# Swaps in a minibinder against a Scardovia CRM domain-containing protein

Target: MTDFAQAPREDPTAGNPALPQDGFPQGDTASSPAPHLEPGRVRKPLTKSQIKSLRTLAQPLKPLVIIGKNNVTDAVANQVDQTLEGRELVKVQVLGESDVSSAEAAAALADRLHAAVISVMGKRAVLYRRSRRNDIDHIRLGV

Starting binder: QNEYEEIIKRFIEIFEKYLEKMKDKKDSDEYKIFKSIYNALKNKLEKGAYVSIGYLISIIEILDNVNDEFGEELLEVLASYQ

Here is the predicted structure of the unmutated complex.
Amino acid sequence: MTDFAQAPREDPTAGNPALPQDGFPQGDTASSPAPHLEPGRVRKPLTKSQIKSLRTLAQPLKPLVIIGKNNVTDAVANQVDQTLEGRELVKVQVLGESDVSSAEAAAALADRLHAAVISVMGKRAVLYRRSRRNDIDHIRLGV
Amino acid sequence: QNEYEEIIKRFIEIFEKYLEKMKDKKDSDEYKIFKSIYNALKNKLEKGAYVSIGYLISIIEILDNVNDEFGEELLEVLASYQ
């Protein structure tokens, strides 16, 4: 009789169920090409240099969040939210047939969670959101 | 009425124009991204699904990262709706 010790894998279920809102204040005049729509406040746009830096950081990430044929569920959104609060970057993988789009899933998650879409490639997408926590190592977006 | 429904229709028209121009590049990641978003928008319109302004902004962000000219055209649609 051999003892089998279960490897500890914790679910990130101790997270906050409420979705974080509010990115940054912005003017509401539509005279410039920058994203400026209100009242659903536009997230501060990332520069192309910042996006490139985030893509480099995201390359070795494992797709910890898996999206099945049921699209973006509340459980998926909560898992993405918790990962963004802890790590500020998350790679998601969409499974199933060609009808399920990583671009659509990324757009829905980004809208719901106030995150930015960093990349969409094949069945994978990467999201970024600066965490509101002060007790983590924030990703430093360079000048 | 849902004013975003009219914006979705205008987005779809712009997507159809762009997809037709790029039909000889159907294997590119750019075409596949554009096509998948187009199909998603058509599905939301057909089902009468709610679409937030944030969802539309996220679409612009995705496409601006892929093709700046297309992202600007979509942004102009949103701005003109004000």
């Amino acid at each position: 009789m051999t003892d089998f010790a279960q490897a500890p894998r914790e679910d990130p279920t101790a997270g906050n169920p409420a979705l974080p809102q509010d990115g940054f204040p912005q003017g509401d005049t539509a005279s410039s090409p920058a994203p400026h729509l209100e009242p659903g406040r536009v997230r501060k746009p990332l520069t192309k240099s910042q996006i490139k830096s985030l893509r480099t950081l995201a390359q070795p990430l494992k797709p910890l969040v898996i999206i099945g044929k049921n699209n973006v569920t509340d459980a998926v959104a909560n898992q993405v939210d918790q990962t963004l609060e802890g790590r500020e970057l998350v790679k998601v993988q969409v499974l199933g047939e060609s009808d399920v789009s990583s671009a659509e899933a990324a757009a829905a998650l980004a809208d719901r969670l106030h995150a930015a879409v960093i990349s969409v490639m094949g069945k994978r997408a990467v999201l970024y959101r600066r965490s509101r926590r002060n007790d983590i190592d924030h990703i430093r977006l360079g000048v | 009425q849902n004013e975003y429904e009219e914006i979705i229709k205008r987005f779809i028209e712009i997507f159809e124009k762009y997809l037709e121009k790029m039909k000889d590049k159907k294997d590119s990641d750019e075409y596949k991204i554009f096509k998948s978003i187009y199909n998603a928008l058509k599905n939301k319109l057909e089902k009468g699904a709610y679409v937030s302004i944030g969802y539309l902004i996220s679409i612009i962000e995705i496409l601006d990262n892929v093709n700046d000219e297309f992202g600007e055209e979509l942004l102009e649609v949103l701005a003109s709706y004000q």

The site on this Scardovia protein spans helical residues (K48, R55, A103 to D111), a strand (A116 to M121) and nearby loops (S101, H114, G122). All structures and binding effects here are computed, and none is measured. Each trial modifies the parent, the best design so far. The first parent is the 82-residue starting binder, which has no reliable pose.

## Trial 1: G54R, S58A, E61Q

Swapping G to R at position 54, S to A at 58 and E to Q at 61 is expected to raise affinity. A pose emerges, with all three on binder helix 3. R54 forms a salt bridge with target D111 and hydrogen-bonds to its backbone and to H114. A58 rests on target A107, while Q61 lies against A116 and hydrogen-bonds to the V117 backbone. The swaps share the credit, and this becomes the parent.

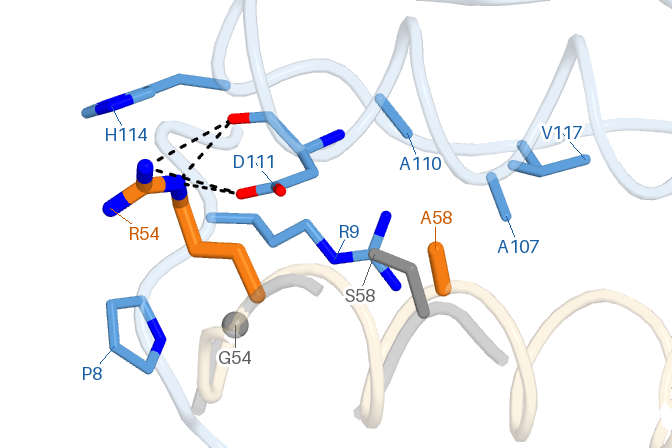
Swaps at 54 and 58 near target A107, D111 and H114, with old side chains gray, new ones orange and target residues blue. Each close-up shows one of several predicted models, with close polar atoms joined by dashes; the text counts only contacts that most of the models share.

## Trial 2: D29K, I53L, N65Q

Logged D to K at position 29, I to L at 53 and N to Q at 65. Predicted affinity: worsened. No reliable pose remains. In the parent, D29 grazes target G122, I53 has no lasting contact, and N65 hydrogen-bonds to target R55. The longer glutamine may fit poorly there, though it is not tested alone. The parent stays.

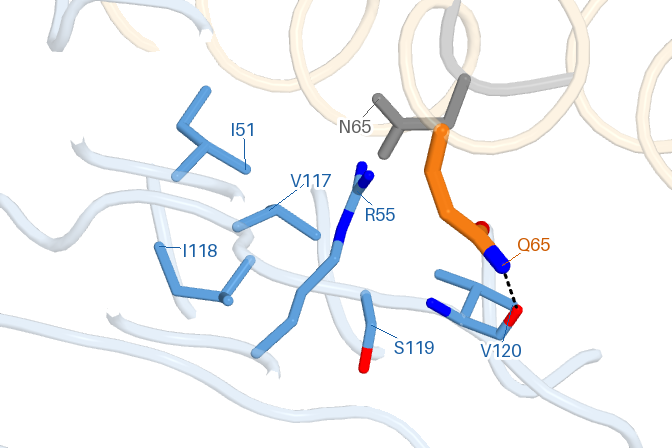
N to Q at 65, near target R55 and S119.

## Trial 3: A58S, I62V

With A to S at position 58 and I to V at 62, the modelled complex binds far less tightly than the parent's. The pose is lost. A58 and I62 both meet target A107, and I62 also covers A103, V117 and V120. Adding a hydroxyl while trimming a methyl may undermine this nonpolar patch. Neither swap is kept.

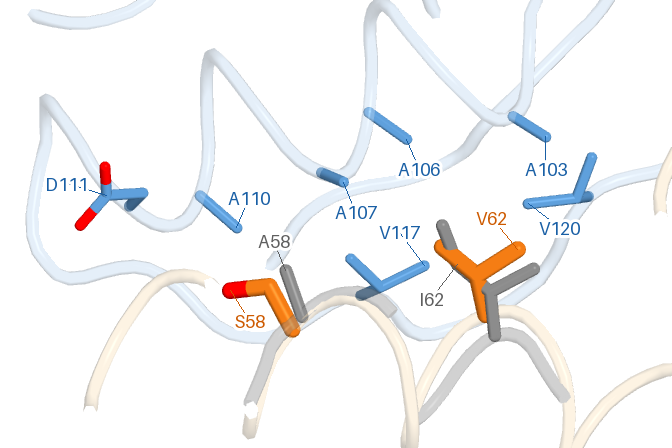
Swaps at 58 and 62, near target A103, A107 and V120.

## Trial 4: S36L, I62V, L75R

Carrying S to L at position 36, I to V at 62 and L to R at 75, the binder forms a much weaker predicted interaction. It no longer docks reliably. Leucine cannot make the hydrogen bond from S36 to target S101, and valine offers less nonpolar surface. L75 has no regular target contact, so arginine might instead disturb the binder's fold. All are dropped.

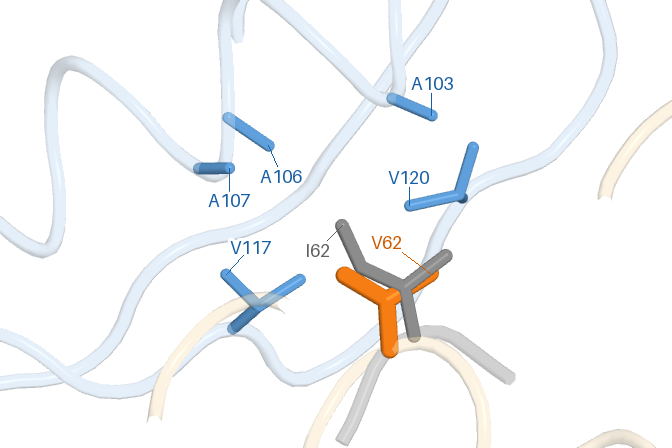
I to V at 62, near target A103, V117 and V120.

## Trial 5: D29E, A79E

What D to E at position 29 and A to E at 79 do to predicted binding is leave it about as is. In a shifted pose, E29 hydrogen-bonds to the target's G122 backbone, which D29 only grazes. Previously free position 79 now meets target V42, as does binder I57. These additions bring no clear gain, so the parent stays.

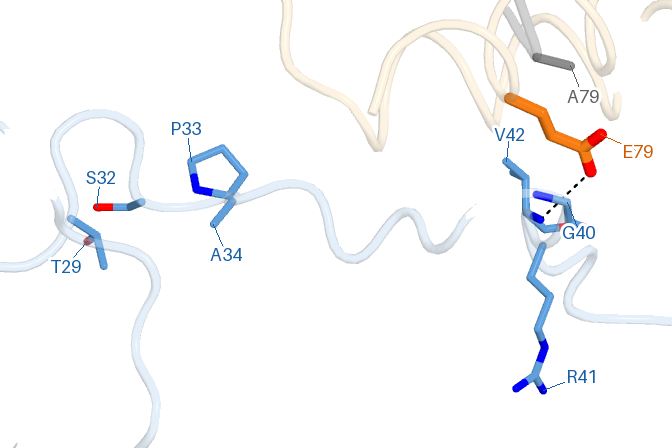
A to E at 79, near target R41 and V42.

## Trial 6: R54M, I62V

Entry type: variant. Change: R to M at position 54, I to V at 62. Predicted verdict: stabilizing for binding. The pose moves. M54 still lies against target D111 and H114 but lacks arginine's salt bridge and hydrogen bonds. V62 keeps target A103, V117 and V120 and gives up A107. These losses do not explain the gain, but valine is evidently tolerated in this setting. This is the new parent.

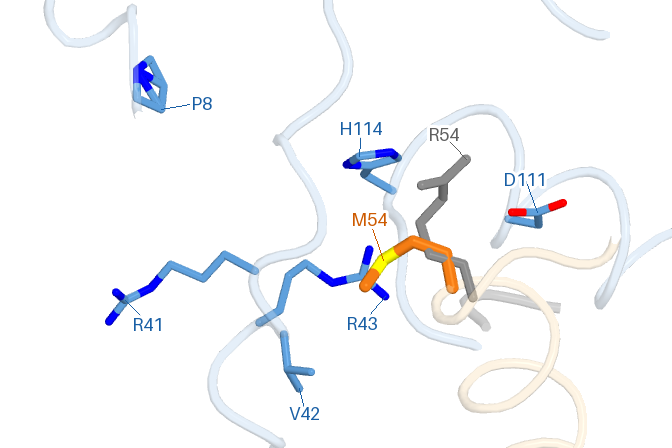
R to M at 54, near target D111 and H114.

## Trial 7: S52T, M54R, L56F

Swapping S to T at position 52, M to R at 54 and L to F at 56 is expected to lower affinity sharply. No dependable pose survives. Branching at 52 may upset that loop residue's hydrogen bond to target D111, which M54 also contacts. L56 makes no lasting target contact, but a ring could crowd the binder itself. The cause is unresolved, and the parent stays.

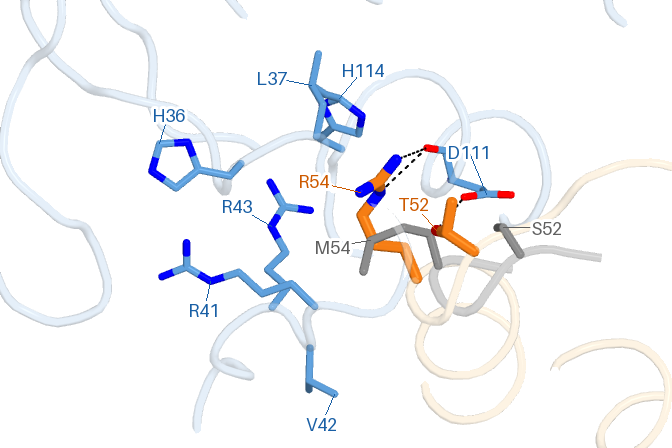
Swaps at 52 and 54, near target D111 and H114.

## Trial 8: S36K, D68Y

Logged S to K at position 36 and D to Y at 68. Predicted affinity: greatly worsened. Docking becomes uncertain. S36, on binder helix 2, hydrogen-bonds to target S101 and E104, a fit that lysine may be too long for. Tyrosine also removes a negative charge beside target K48. Both are dropped.

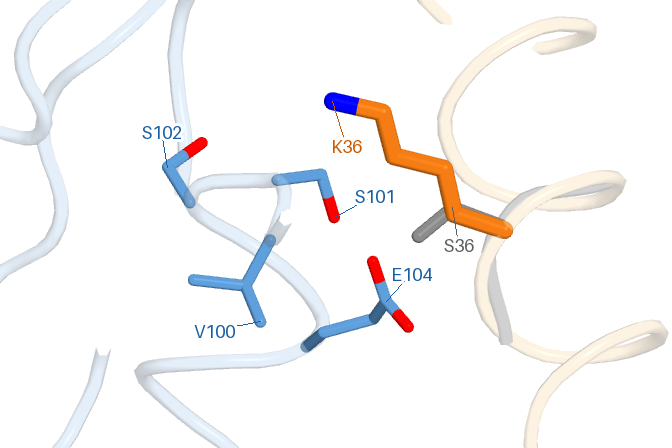
S to K at 36, overlaid on the parent's pose near target S101 and E104.

## Trial 9: I33L, Y55F

With I to L at position 33 and Y to F at 55, the modelled complex binds far less tightly. It has no trustworthy pose. In the parent, I33 sits on target A103, and Y55 covers A107 and D111, with its backbone hydrogen-bonded to D111. Phenylalanine retains both ring and backbone, so the contacts do not readily explain the loss. The parent stays.

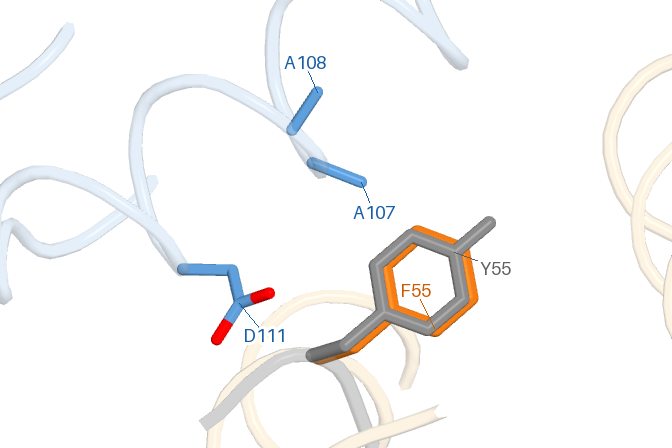
Y to F at 55, near target A107 and D111.

## Trial 10: D29M, S36P, D68Y

Carrying D to M at position 29, S to P at 36 and D to Y at 68, the binder forms a much weaker predicted interaction. The pose dissolves. Proline removes the hydroxyl serving target S101 and E104 and may kink helix 2. D29 has no stable contact in this parent, and D68 only brushes target K48. None is kept.

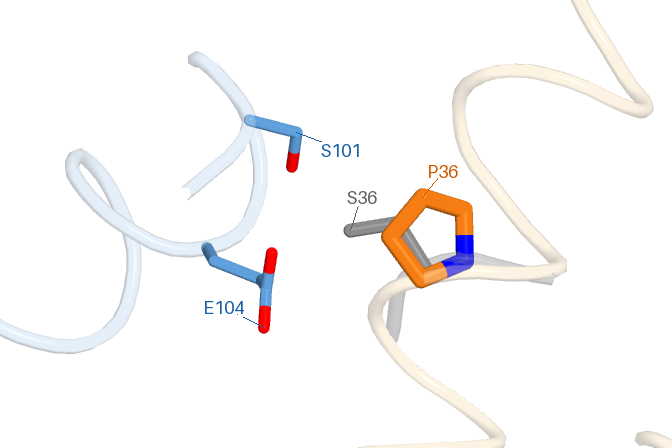
S to P at 36, overlaid on the parent's pose near target S101 and E104.

## Trial 11: I59L

What I to L at position 59 does to predicted binding is weaken it greatly. This swap alone costs the pose, although I59 only skims target A107. Leucine's different branching may disturb how helix 3 packs within the binder. The parent stays.

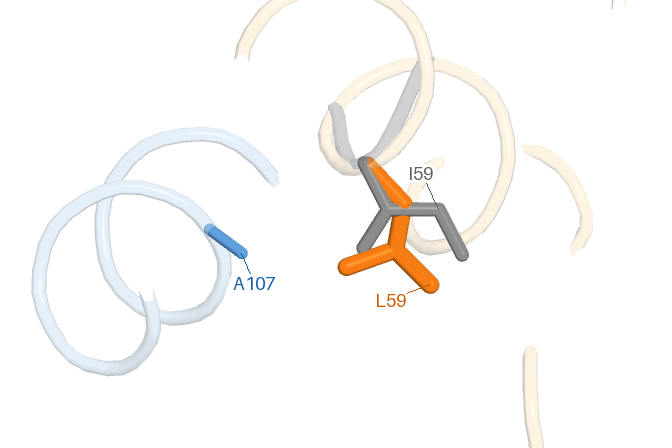
I to L at 59, overlaid on the parent's pose near target A107.

## Trial 12: I53L, N65S

Entry type: variant. Change: I to L at position 53, N to S at 65. Predicted verdict: strongly stabilizing for binding. Position 53 has no lasting target contact before or after. Position 65 stays against target S119 but trades a hydrogen bond to R55 for one to the V120 backbone. The pose shifts, and binder D29 hydrogen-bonds to the target's G122 backbone. Short serine plausibly suits the strand, though L53 may contribute. Both enter the new parent.

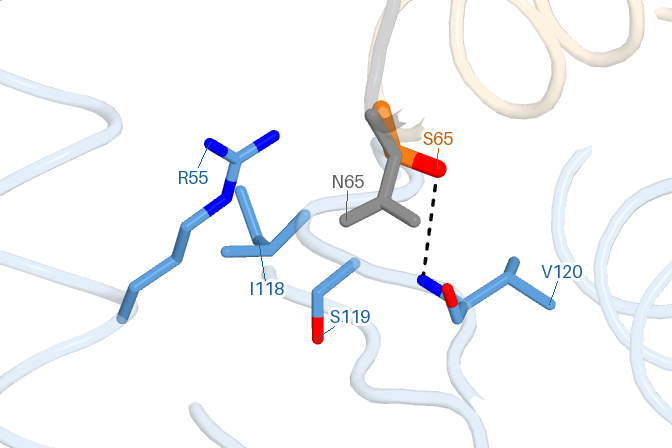
N to S at 65, near target R55, S119 and V120.

## Trial 13: M54R

Swapping M to R at position 54 is expected to raise affinity. Arginine keeps methionine's packing against target D111 and H114, and regains the D111 salt bridge and H114 hydrogen bond. The pose shifts, and binder D68 loses a salt bridge to target K48. This isolated swap suggests that a positive charge suits the acidic D111. It becomes the parent.

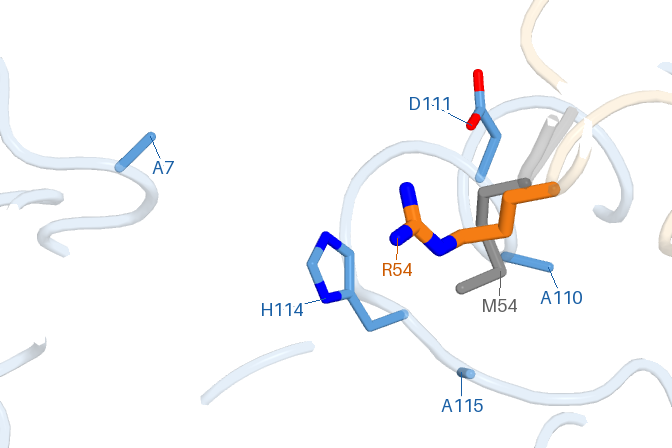
M to R at 54, near target D111 and H114.

## Trial 14: Y50E, I59V

Logged Y to E at position 50 and I to V at 59. Predicted affinity: roughly maintained. Loop position 50 has no regular target contact either way. In a shifted pose, V59 loses isoleucine's faint touch on target A107. Valine shares isoleucine's branching next to the backbone, perhaps why it is tolerated here while leucine costs an earlier parent its pose. The parent stays.

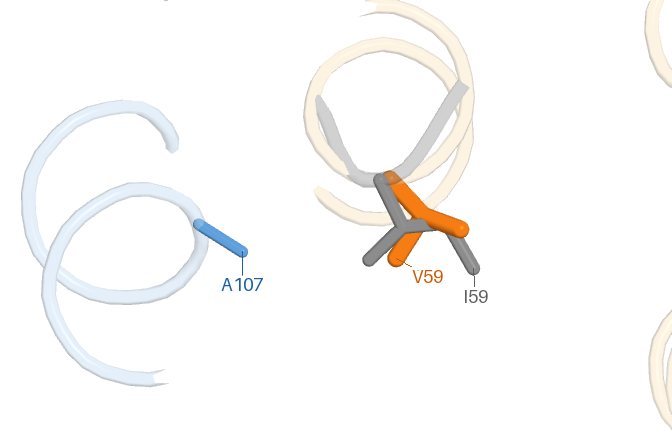
I to V at 59 near target A107, with the parent overlaid on the new pose.

## Trial 15: M22L, A40V, N67S

With M to L at position 22, A to V at 40 and N to S at 67, the modelled complex binds less tightly. Position 40 rests on target E104 before and after, and the other two make no lasting contact. Valine is a poorer helix former than alanine, but the contacts leave the drop unexplained. None is kept.

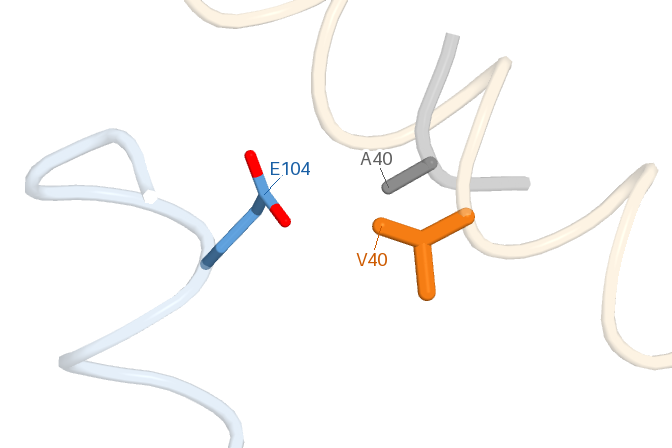
A to V at 40, near target E104.

## Trial 16: S52R, S65A

Carrying S to R at position 52 and S to A at 65, the binder forms a weaker predicted interaction. R52 replaces a hydrogen bond to target D111 with a salt bridge. A65 still meets target S119 but loses the bond to the V120 backbone, a plausible cost. As the pose shifts, binder S36 and I37 settle on target E104, and binder L53 on target L37, without offsetting the loss. The parent stays.

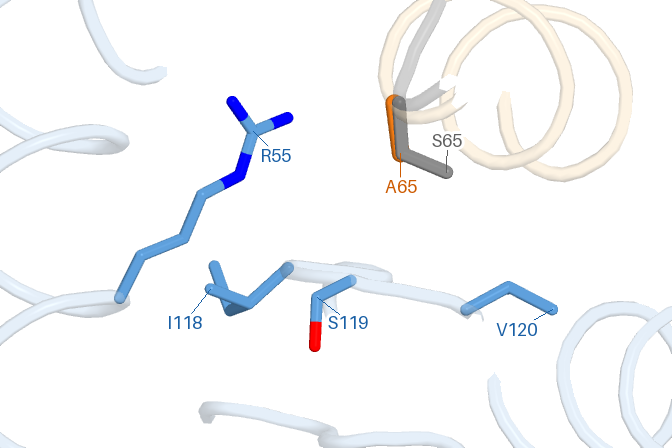
S to A at 65 near target S119 and V120, with the parent overlaid on the new pose.

## Trial 17: R54Q, Y55F, A58L

What R to Q at position 54, Y to F at 55 and A to L at 58 do to predicted binding is weaken it greatly. No convincing pose remains. Glutamine cannot form the salt bridge to target D111, phenylalanine drops the hydroxyl from a ring lying on A107 and D111, and leucine may be too bulky against A107. All are dropped.

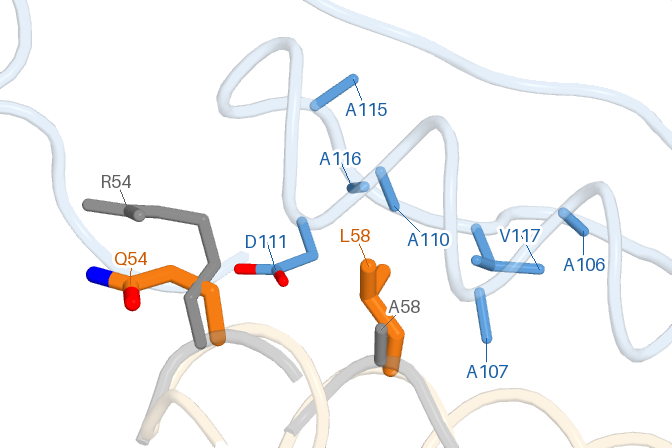
Swaps at 54 and 58, overlaid on the parent's pose near target A107 and D111.

## What this target wants

The best design comes from trial 13: QNEYEEIIKRFIEIFEKYLEKMKDKKDSDEYKIFKSIYNALKNKLEKGAYVSLRYLIAIIQVLDSVNDEFGEELLEVLASYQ

It differs from the start at L53, R54, A58, Q61, V62 and S65, and is predicted to bind far better, with a confident interface.

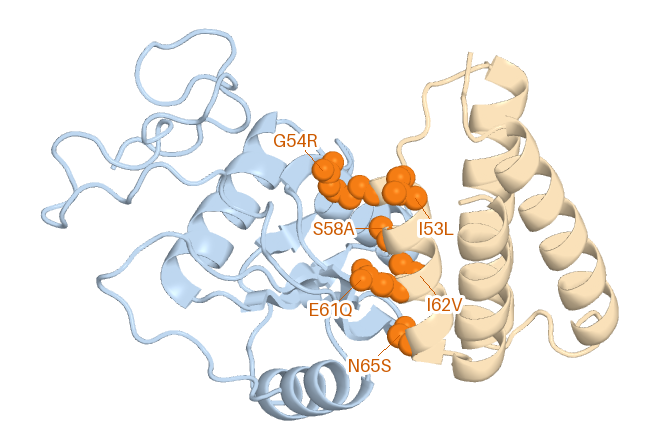
The final complex, with the target pale blue, the binder pale orange and the changed side chains as orange spheres.

The predictions favor an interface centered on binder helix 3. Compact nonpolar side chains at 58 and 62 cover target A107, A103, V117 and V120, helped by binder I33, I37 and Y55. Arginine at 54 pairs with target D111 and H114, with the clearest single-swap support in the final setting. Neutral polar residues, Q61 and the short S65, hydrogen-bond to the target strand's backbone.

At the rim, the models favor small hydroxyls at 36 and 52, facing target S101 and D111. Binder D29 reaches the target's G122 backbone, while acidic D64 pairs with target K48 and R55, and E72 with K48.

The predictions disfavor leucine at 59. They also lean against replacing S36, S52, Y55 or A58, or putting tyrosine at 68, though those swaps are only tested alongside others.